Fitting an antibody to a bacterial carrier domain

A binder at this site must cover hydrophobic side chains while accommodating the charges and exposed backbone groups around them. The target is a bacterial carrier domain-containing protein, and the binder is an antibody Fv. All structures and binding outcomes here come from computational prediction rather than measurement.

Target sequence: MNSDGSAAPISALNRDQIRELLTQVLAAQGKDLPAGESAELAAIGFRSLDFSELALRVEDEIGRELNFDAPGLRTIRTVGDVLDFLTELQDPA

Starting antibody: VH: EVTLKESGPALVKPTQTLTLTCTFSGFSLSSSVSIEGWIRQPPGKALEWLANIIFKDIKAYNPSLKNRLTISKDTSKNQVVLTMTNMDPVDTATYYCARLDKEYREVWGQGTMVTVSS VL: DIQMTQSPSSLSASVGDRVTITCLASEDISNALAWYQQKPGKAPKLLIYAADTLESGVPSRFSGSGSGTDYTLTISSLQPEDFATYYCQQLYWPFFTFGGGTKVEIK

In silico complex, binder last:
């Protein structure tokens, strides 16, 4: 529980928080994250190992491992898809 | 320097399950942002991707292999393991493990020949 | 999954010729593409990674170019030791599929 009696939200990142980490991953490579969630990841230059870096940063923030028993791999094409997937990976089973 | 070495049986009988292990040296699987995977090449044929394991336990499989494949990562042993069920003579091939680094440079093991016959 | 269409499947060329091999990806792969050379009985050898970066020790007559879905391997002046089969591989997400290969024969 946090100081206001709400412990669970502290241990998970919302979409804006994940988006901020995504911005940092891209910025470290000199790349920009467009506004909104419809931008195509391939056009931005976000690739499979950038996902791994982003996932690691999420784990560091929440202090726990992501839930790899979440739904199986699906096509990830847009910024919104990455945010959705990382949200799902934070869910307990 | 990162090196990879495949290990497993050279001969497998039809219907048996093949288990291959890739052991990493010069690199820790527990501390990496990398992707590990398996590739095969039947004699005289093209290279065929089999499976990847992405960020600890996110798995991608060649859909043509109909759920015959399982990939796993054992960070305590610094190993990646491939299991392939219901082996058939057409699965005779050289099997390679590989690792993709942050520069999108892929490093391969030397390969191990697996023959499937009675 | 991302399909890679590699062409031609084979070609014959003379020493000194400029050789071009292409790979078309079914989707944008964001330059996550490698080129391999394979000689008979040997494991594949990395030539180019990240679409255009030459692997250490690979002769400068090899180059990679392209972006998006269209990628090219060029051998600027074919040498006798370049007789081999060449493969592209996409290394984008989530699968790492290969092209069908191009067998280069020296006339």
């Amino acid at each position: 529980m946090n100081s206001d009696g709400s412990a669970a939200p502290i241990s998970a990142l919302n979409r804006d928080q994940i988006r901020e980490l995504l911005t940092q991953v891209l910025a470290a490579q000199g790349k920009d994250l467009p506004a909104g969630e419809s931008a195509e990841l391939a056009a931005i230059g976000f690739r499979s190992l950038d996902f791994s870096e982003l996932a690691l940063r999420v784990e560091d923030e929440i202090g726990r491992e992501l839930n790899f028993d979440a739904p199986g791999l699906r096509t990830i094409r847009t910024v919104g898809d990455v945010l959705d997937f990382l949200t799902e990976l934070q869910d307990p089973a | 320097e990162v090196t990879l070495k495949e290990s497993g049986p050279a001969l497998v009988k039809p219907t048996q399950t093949l288990t291959l292990t890739c052991t990493f040296s010069g690199f820790s699987l527990s501390s990496s942002v990398s992707i590990e995977g398996w590739i095969r090449q039947p004699p005289g044929k093209a290279l065929e991707w089999l499976a990847n394991i992405i960020f600890k336990d996110i798995k991608a499989y060649n859909p043509s292999l109909k759920n015959r494949l399982t990939i796993s990562k054992d960070t305590s042993k610094n190993q990646v393991v491939l299991t392939m069920t219901n082996m058939d003579p057409v699965d005779t091939a050289t099997y390679y493990c590989a690792r993709l680094d942050k520069e999108y440079r892929e490093v391969w093991g030397q390969g191990t020949m697996v023959t499937v016959s009675s | 999954d991302i399909q890679m269409t590699q062409s031609p499947s084979s070609l014959s060329a003379s020493v000194g010729d400029r050789v071009t091999i292409t790979c078309l990806a079914s989707e944008d792969i964001s330059n996550a593409l490698a080129w391999y050379q394979q000689k008979p009985g040997k494991a594949p050898k990395l030539l180019i990674y990240a679409a255009d970066t030459l692997e250490s020790g690979v002769p400068s007559r090899f180059s990679g170019s392209g972006s998006g879905t269209d990628y090219t391997l060029t051998i600027s002046s074919l040498q006798p030791e370049d007789f081999a089969t060449y493969y592209c591989q996409q290394l984008y997400w989530p699968f790492f599929t290969f092209g069908g290969g191009t067998k280069v024969e020296i006339k």

H: and L: mark the heavy and light chains, target residues have no prefix, and numbering is sequential along each chain. Each mutant is made from, and compared with, the best design so far, called the parent.

What does L:S30Q do to a serine that hydrogen-bonds to the A42 backbone and lies against R47? The mutant is predicted to bind more weakly, so the parent stays. No reliable pose emerges, but glutamine may be too long here.

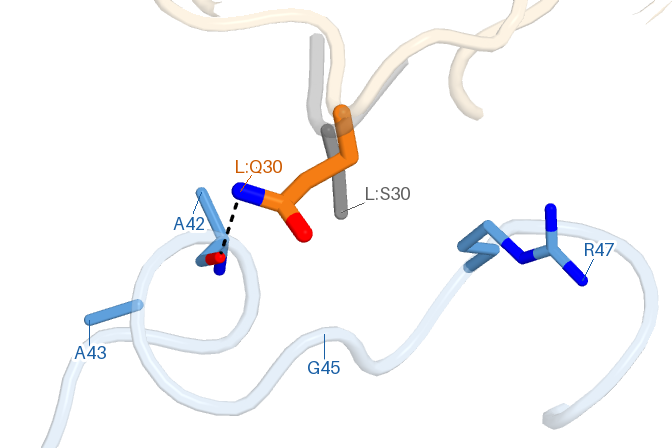
L:S30Q near A42, G45 and R47, with the old side chain gray, the new one orange and the target blue. These views use one predicted model apiece and draw its polar contacts as dashes; a bond that most other predictions lack is treated as absent in the text.

How does H:F55E/H:L100F/H:K102R/L:L91D fare? H:F55 covers S52, A55, L56, E59 and F68, H:L100 meets L49, H:K102 grazes it, and the L:L91 backbone bonds to S48. Predicted affinity is far lower. The pose is uncertain, though placing glutamate near E59 could contribute.

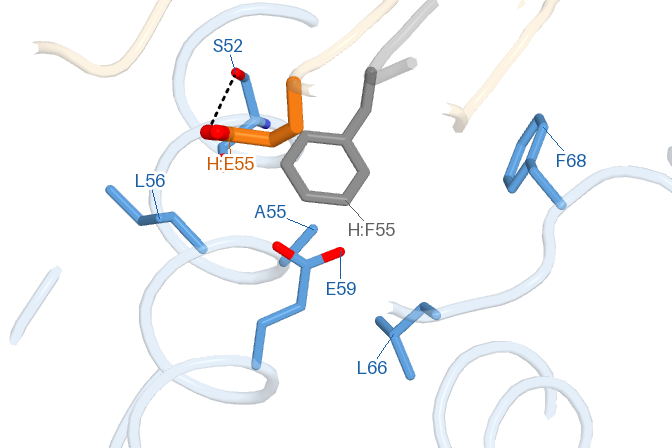
H:F55E with S52, A55, L56, E59 and F68.

What happens with L:A32Y, where alanine only brushes R47? This mutant is predicted to bind far worse. Without a dependable pose, crowding by the ring is only a guess.

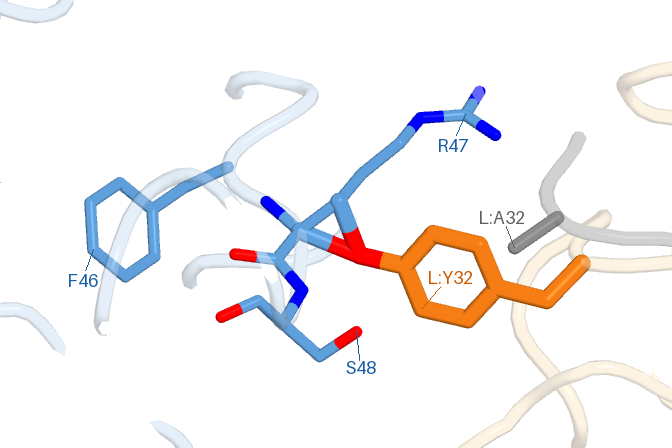
L:A32Y beside F46, R47 and S48.

What follows from L:Y92A/L:W93L/L:P94Y in CDR-L3? L:Y92 bonds to the A42 and F46 backbones, L:W93 nestles among S48, F51, L73, I76 and F85, and L:P94 touches L73. Binding is predicted to be weaker. L:Y94 retains L73, but alanine and leucine engage only S48, suggesting that the lost aromatic contacts matter.

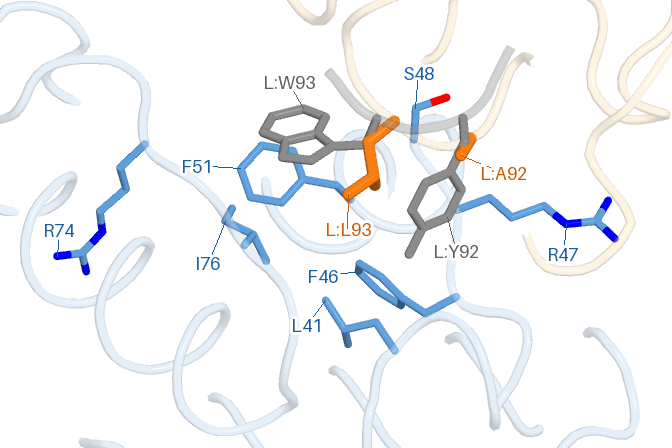
L:Y92A/L:W93L with F46, R47, S48, F51 and I76.

How does H:F55Q/H:Y104W/L:P94L compare? The old residues contact, respectively, the patch around L56, the stretch from R47 to L49, and L73. The mutant is predicted to bind more tightly and becomes the parent. H:Q55 makes little contact, H:W104 rests on R47, and L:L94 reaches S48 as well as L73, while L:D1 gains a salt bridge to R74. The gains may outweigh the lost phenylalanine packing, but no replacement can be credited alone.

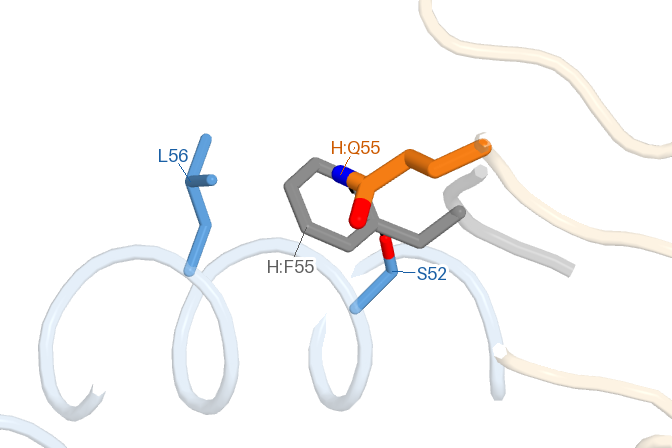
H:F55Q near S52 and L56, with the old binder overlaid on the new pose.

What about H:D57S/L:S30N/L:L94Y? H:D57 skims L66 and F68, L:S30 bonds to A42 and R47, and L:L94 lies against S48 and L73. Predicted affinity is much lower. L:Y94 adds hydrogen bonds to S48 and S52, but L:N30 loses those serine made, H:S57 remains peripheral, and the R74 salt bridge disappears. The new bonds apparently cannot cover the losses.

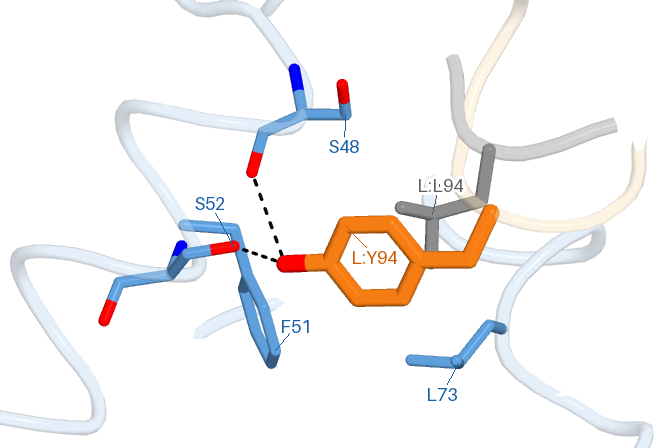
L:L94Y among S48, F51, S52 and L73.

What comes of H:V33I/H:D57N/L:S30A/L:T53N? H:V33 grazes L49, H:D57 brushes L66 and F68, L:S30 bonds to A42 and R47, and L:T53 has no lasting contact. This combination is predicted to bind better and is carried forward. H:I33 reaches E53 and bonds through its backbone to S52, H:N57 bonds to E65, and L:N53 stays free. L:A30 fits against A42 and R47 without serine's hydroxyl. Removing a negative charge near E65 plausibly helps, though that change is not isolated.

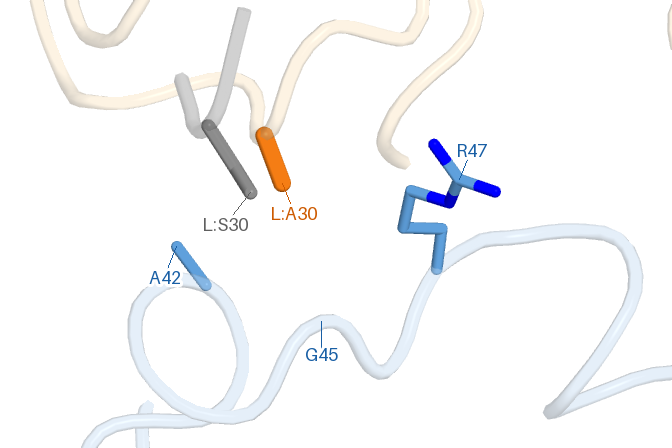
L:S30A beside A42, G45 and R47.

Does H:I33Q matter, given isoleucine's contacts with S52 and E53? Predicted affinity is about the same, and the parent stays. Glutamine merely grazes L49, but H:N57 gains contacts with E59 and F68, which may compensate.

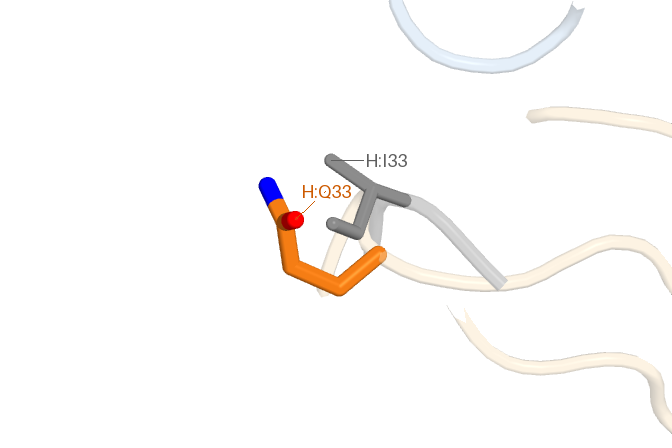
H:I33Q, with the old binder overlaid on the new pose and no target residue close enough to draw.

What is the effect of H:Q55T/H:K59V/L:D28Y/L:W93P? H:Q55 bonds to S52, H:K59 skims F68 and L73, L:D28 touches A42, and L:W93 contacts F51, L73 and I76. The mutant is predicted to bind far more weakly. Its contacts cannot be modelled reliably, but losing tryptophan's broad ring is a plausible cause.

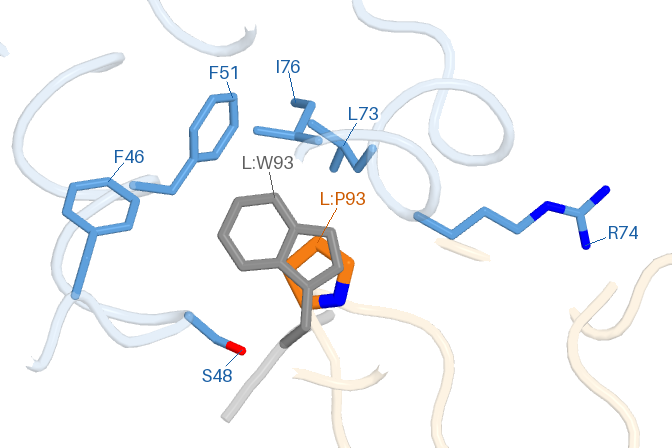
L:W93P with F51, L73, R74 and I76.

How does the interface respond to L:D28I/L:A32Q/L:L94F/L:F95Q? L:D28 meets A42, L:A32 brushes R47, L:L94 covers S48, F51 and L73, and L:F95 touches L73 and R74. Binding is predicted to be worse. L:F94 keeps leucine's partners and L:Q32 bonds to R47, but L:I28 disengages and L:Q95 loses L73, perhaps leaving hydrophobic surface less well covered.

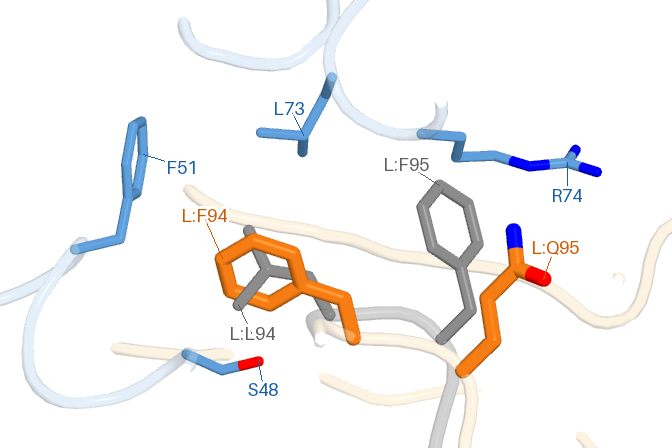
L:L94F/L:F95Q against S48, F51, L73 and R74.

Where does H:S31T/H:Q55W/H:N57D/L:Y92F lead? H:S31 has no steady partner, while the other side chains hydrogen-bond to S52, E65 and A42, respectively. Predicted affinity is far lower. All those bonds vanish, although H:W55 and L:F92 still lie against the target, and H:T31 remains free. Lost bonding and repulsion between H:D57 and E65 could both contribute.

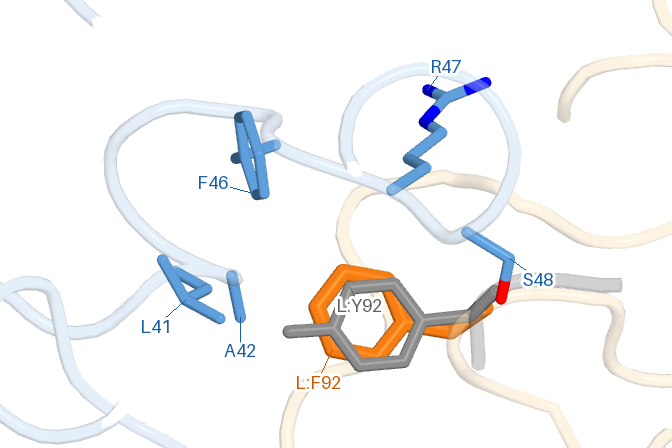
L:Y92F with L41, A42, R47 and S48.

What does H:Q55T/H:W104Q/L:D28F/L:W93I change? H:Q55 contacts S52 and L56, H:W104 covers R47 and L49, L:D28 meets A42, and L:W93 touches F51 and I76 while bonding to the L73 backbone. The mutant is predicted to bind much worse. The pose shifts, H:T55 loses S52, H:Q104 loses L49, L:F28 moves to R77, and L:I93 lacks the L73 bond. Shrinking both tryptophans may loosen the fit.

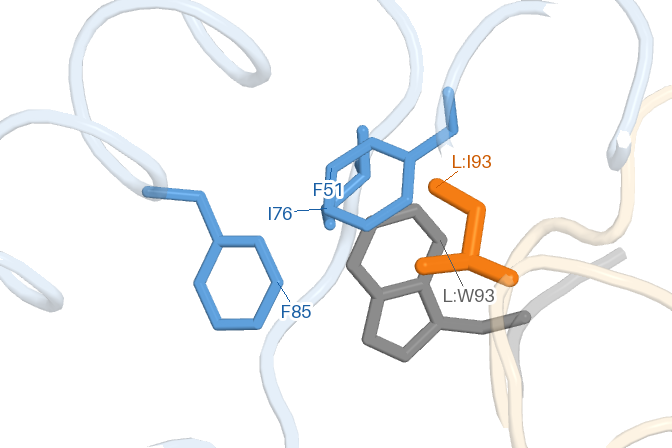
L:W93I near F51, I76 and F85, with the old binder overlaid on the new pose.

What happens with L:L91T, where leucine's backbone bonds to S48? Predicted binding is essentially unchanged, so leucine stays. Threonine has no steady contact, but L:Y92 regains its bond to the F46 backbone, possibly balancing the loss.

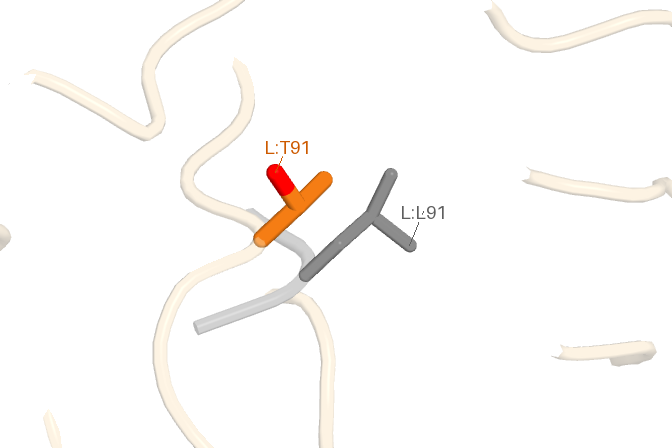
L:L91T, with no target residue near enough to show.

How does H:S31W/H:I35W/H:K56R perform? H:S31 is free, H:I35 touches S48, L49 and S52, and H:K56 forms a salt bridge with E65. Predicted affinity is lower. H:W31 finds no partner, H:W35 bonds to S48 and S52, and H:R56 pairs with E59. Meanwhile H:Q55 loses its S52 bonds and L:L94 leaves S48, so the bulky H:W35 may displace its neighbours.

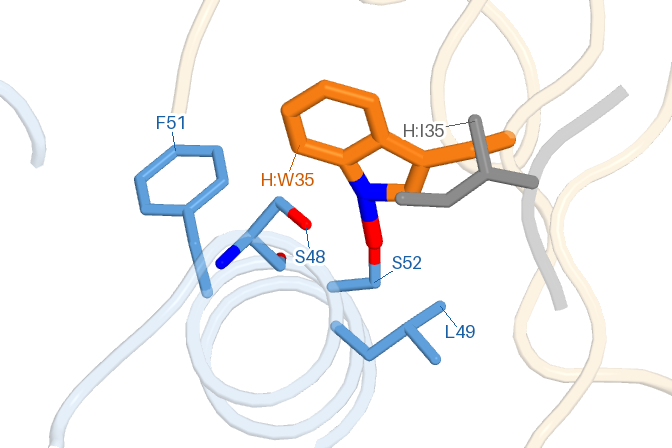
H:I35W among S48, L49, F51 and S52.

What does H:Q55L do, where glutamine bonds to S52 and touches L56? The mutant is predicted to bind more tightly and becomes the parent. Leucine lies across A55, L56 and E59, H:I33 also reaches L56, and H:K59 gains a salt bridge to D69 as L:D1 loses its bridge to R74. This helix face seems to reward hydrophobic cover more than glutamine's hydrogen bonds, which must compete with water.

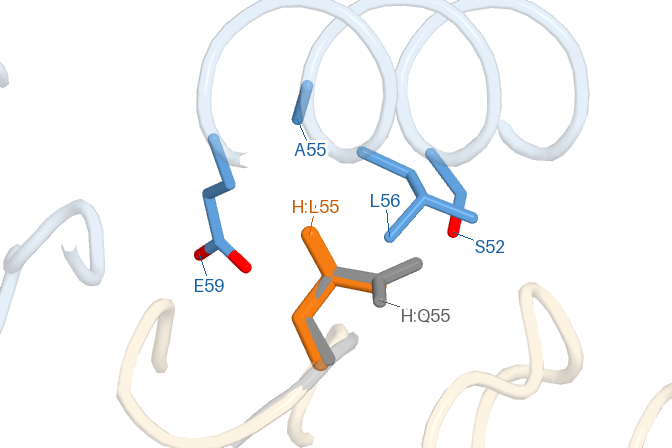
H:Q55L against S52, A55, L56 and E59.

What results from H:N57Y/L:D28Y/L:A30Q? H:N57 bonds to E65 and the F68 backbone, L:D28 touches A42, and L:A30 sits against A42 and R47. Binding is predicted to be far weaker. H:Y57 loses the E65 bond, L:Y28 keeps A42, L:Q30 trades A42 for G45, and H:K59 loses its backbone bond to F68. A disturbed CDR-H2 and excess bulk at L:30 are both plausible causes.

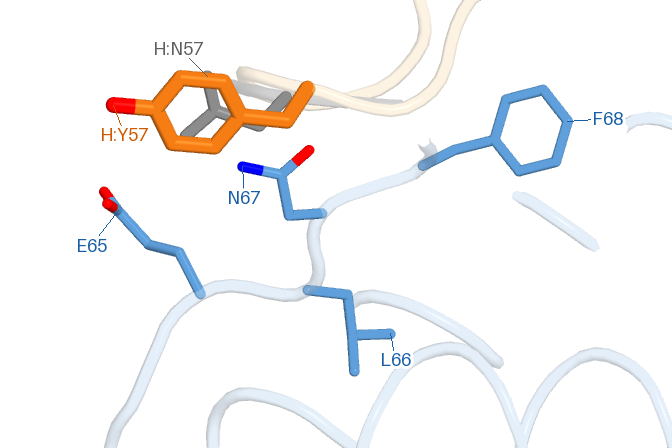
H:N57Y beside E65, L66, N67 and F68.

How does H:K56S/H:A60V/L:N31G/L:F95P turn out? H:K56 pairs with E65, L:F95 covers G72 and L73, H:A60 grazes that same pair, and L:N31 brushes R47. The mutant is predicted to bind worse. H:S56 hydrogen-bonds to E65, H:V60 meets L73 and R74, L:P95 touches R74, and L:G31 is free. The salt bridges to E65 and D69 are lost, which may cost more than the restored R74 bridge returns.

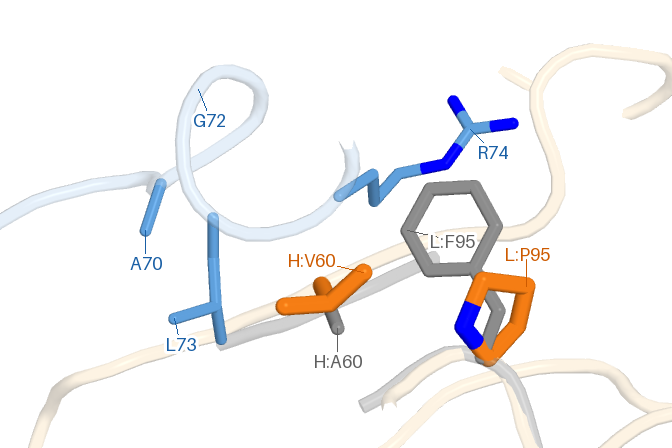
H:A60V/L:F95P with A70, G72, L73 and R74.

The best design overall carries H:V33I/H:F55L/H:D57N/H:Y104W/L:S30A/L:T53N/L:P94L and is predicted to bind far more tightly than the starting antibody.

Final antibody: VH: EVTLKESGPALVKPTQTLTLTCTFSGFSLSSSISIEGWIRQPPGKALEWLANIILKNIKAYNPSLKNRLTISKDTSKNQVVLTMTNMDPVDTATYYCARLDKEWREVWGQGTMVTVSS VL: DIQMTQSPSSLSASVGDRVTITCLASEDIANALAWYQQKPGKAPKLLIYAADNLESGVPSRFSGSGSGTDYTLTISSLQPEDFATYYCQQLYWLFFTFGGGTKVEIK

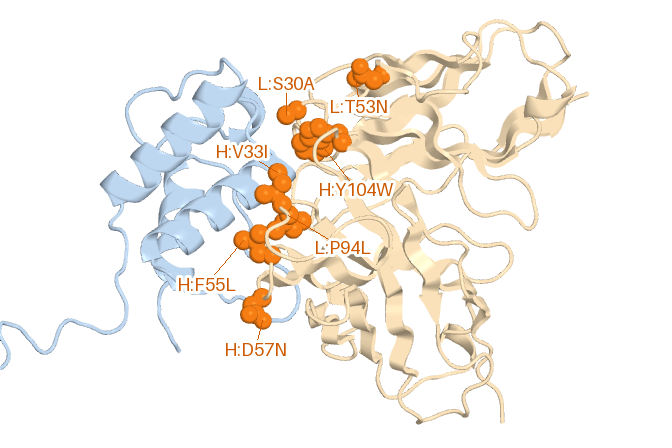
The final complex, with the target pale blue, the binder pale orange and side chains that differ from the start as orange spheres.

The predictions favor a hydrophobic CDR-L3, with L:W93, L:L94 and L:F95 covering the patch around F51, L73 and I76, and L:Y92 bonding to the A42 backbone. Near R47 they favor small residues at L:30 and L:32, with an aromatic H:104 reaching L49. In CDR-H2, leucine at H:55 has direct support over glutamine. The case for H:K56 and neutral H:N57 facing E65, and for H:K59 facing D69, rests on modelled contacts and combined replacements, as does that for the aromatics.

H:33 and L:91 each tolerate the polar replacement tried. The predictions argue against enlarging L:30 or L:32 and, less directly, against stripping the CDR-L3 rings, crowding H:35 or placing acids near E59 and E65.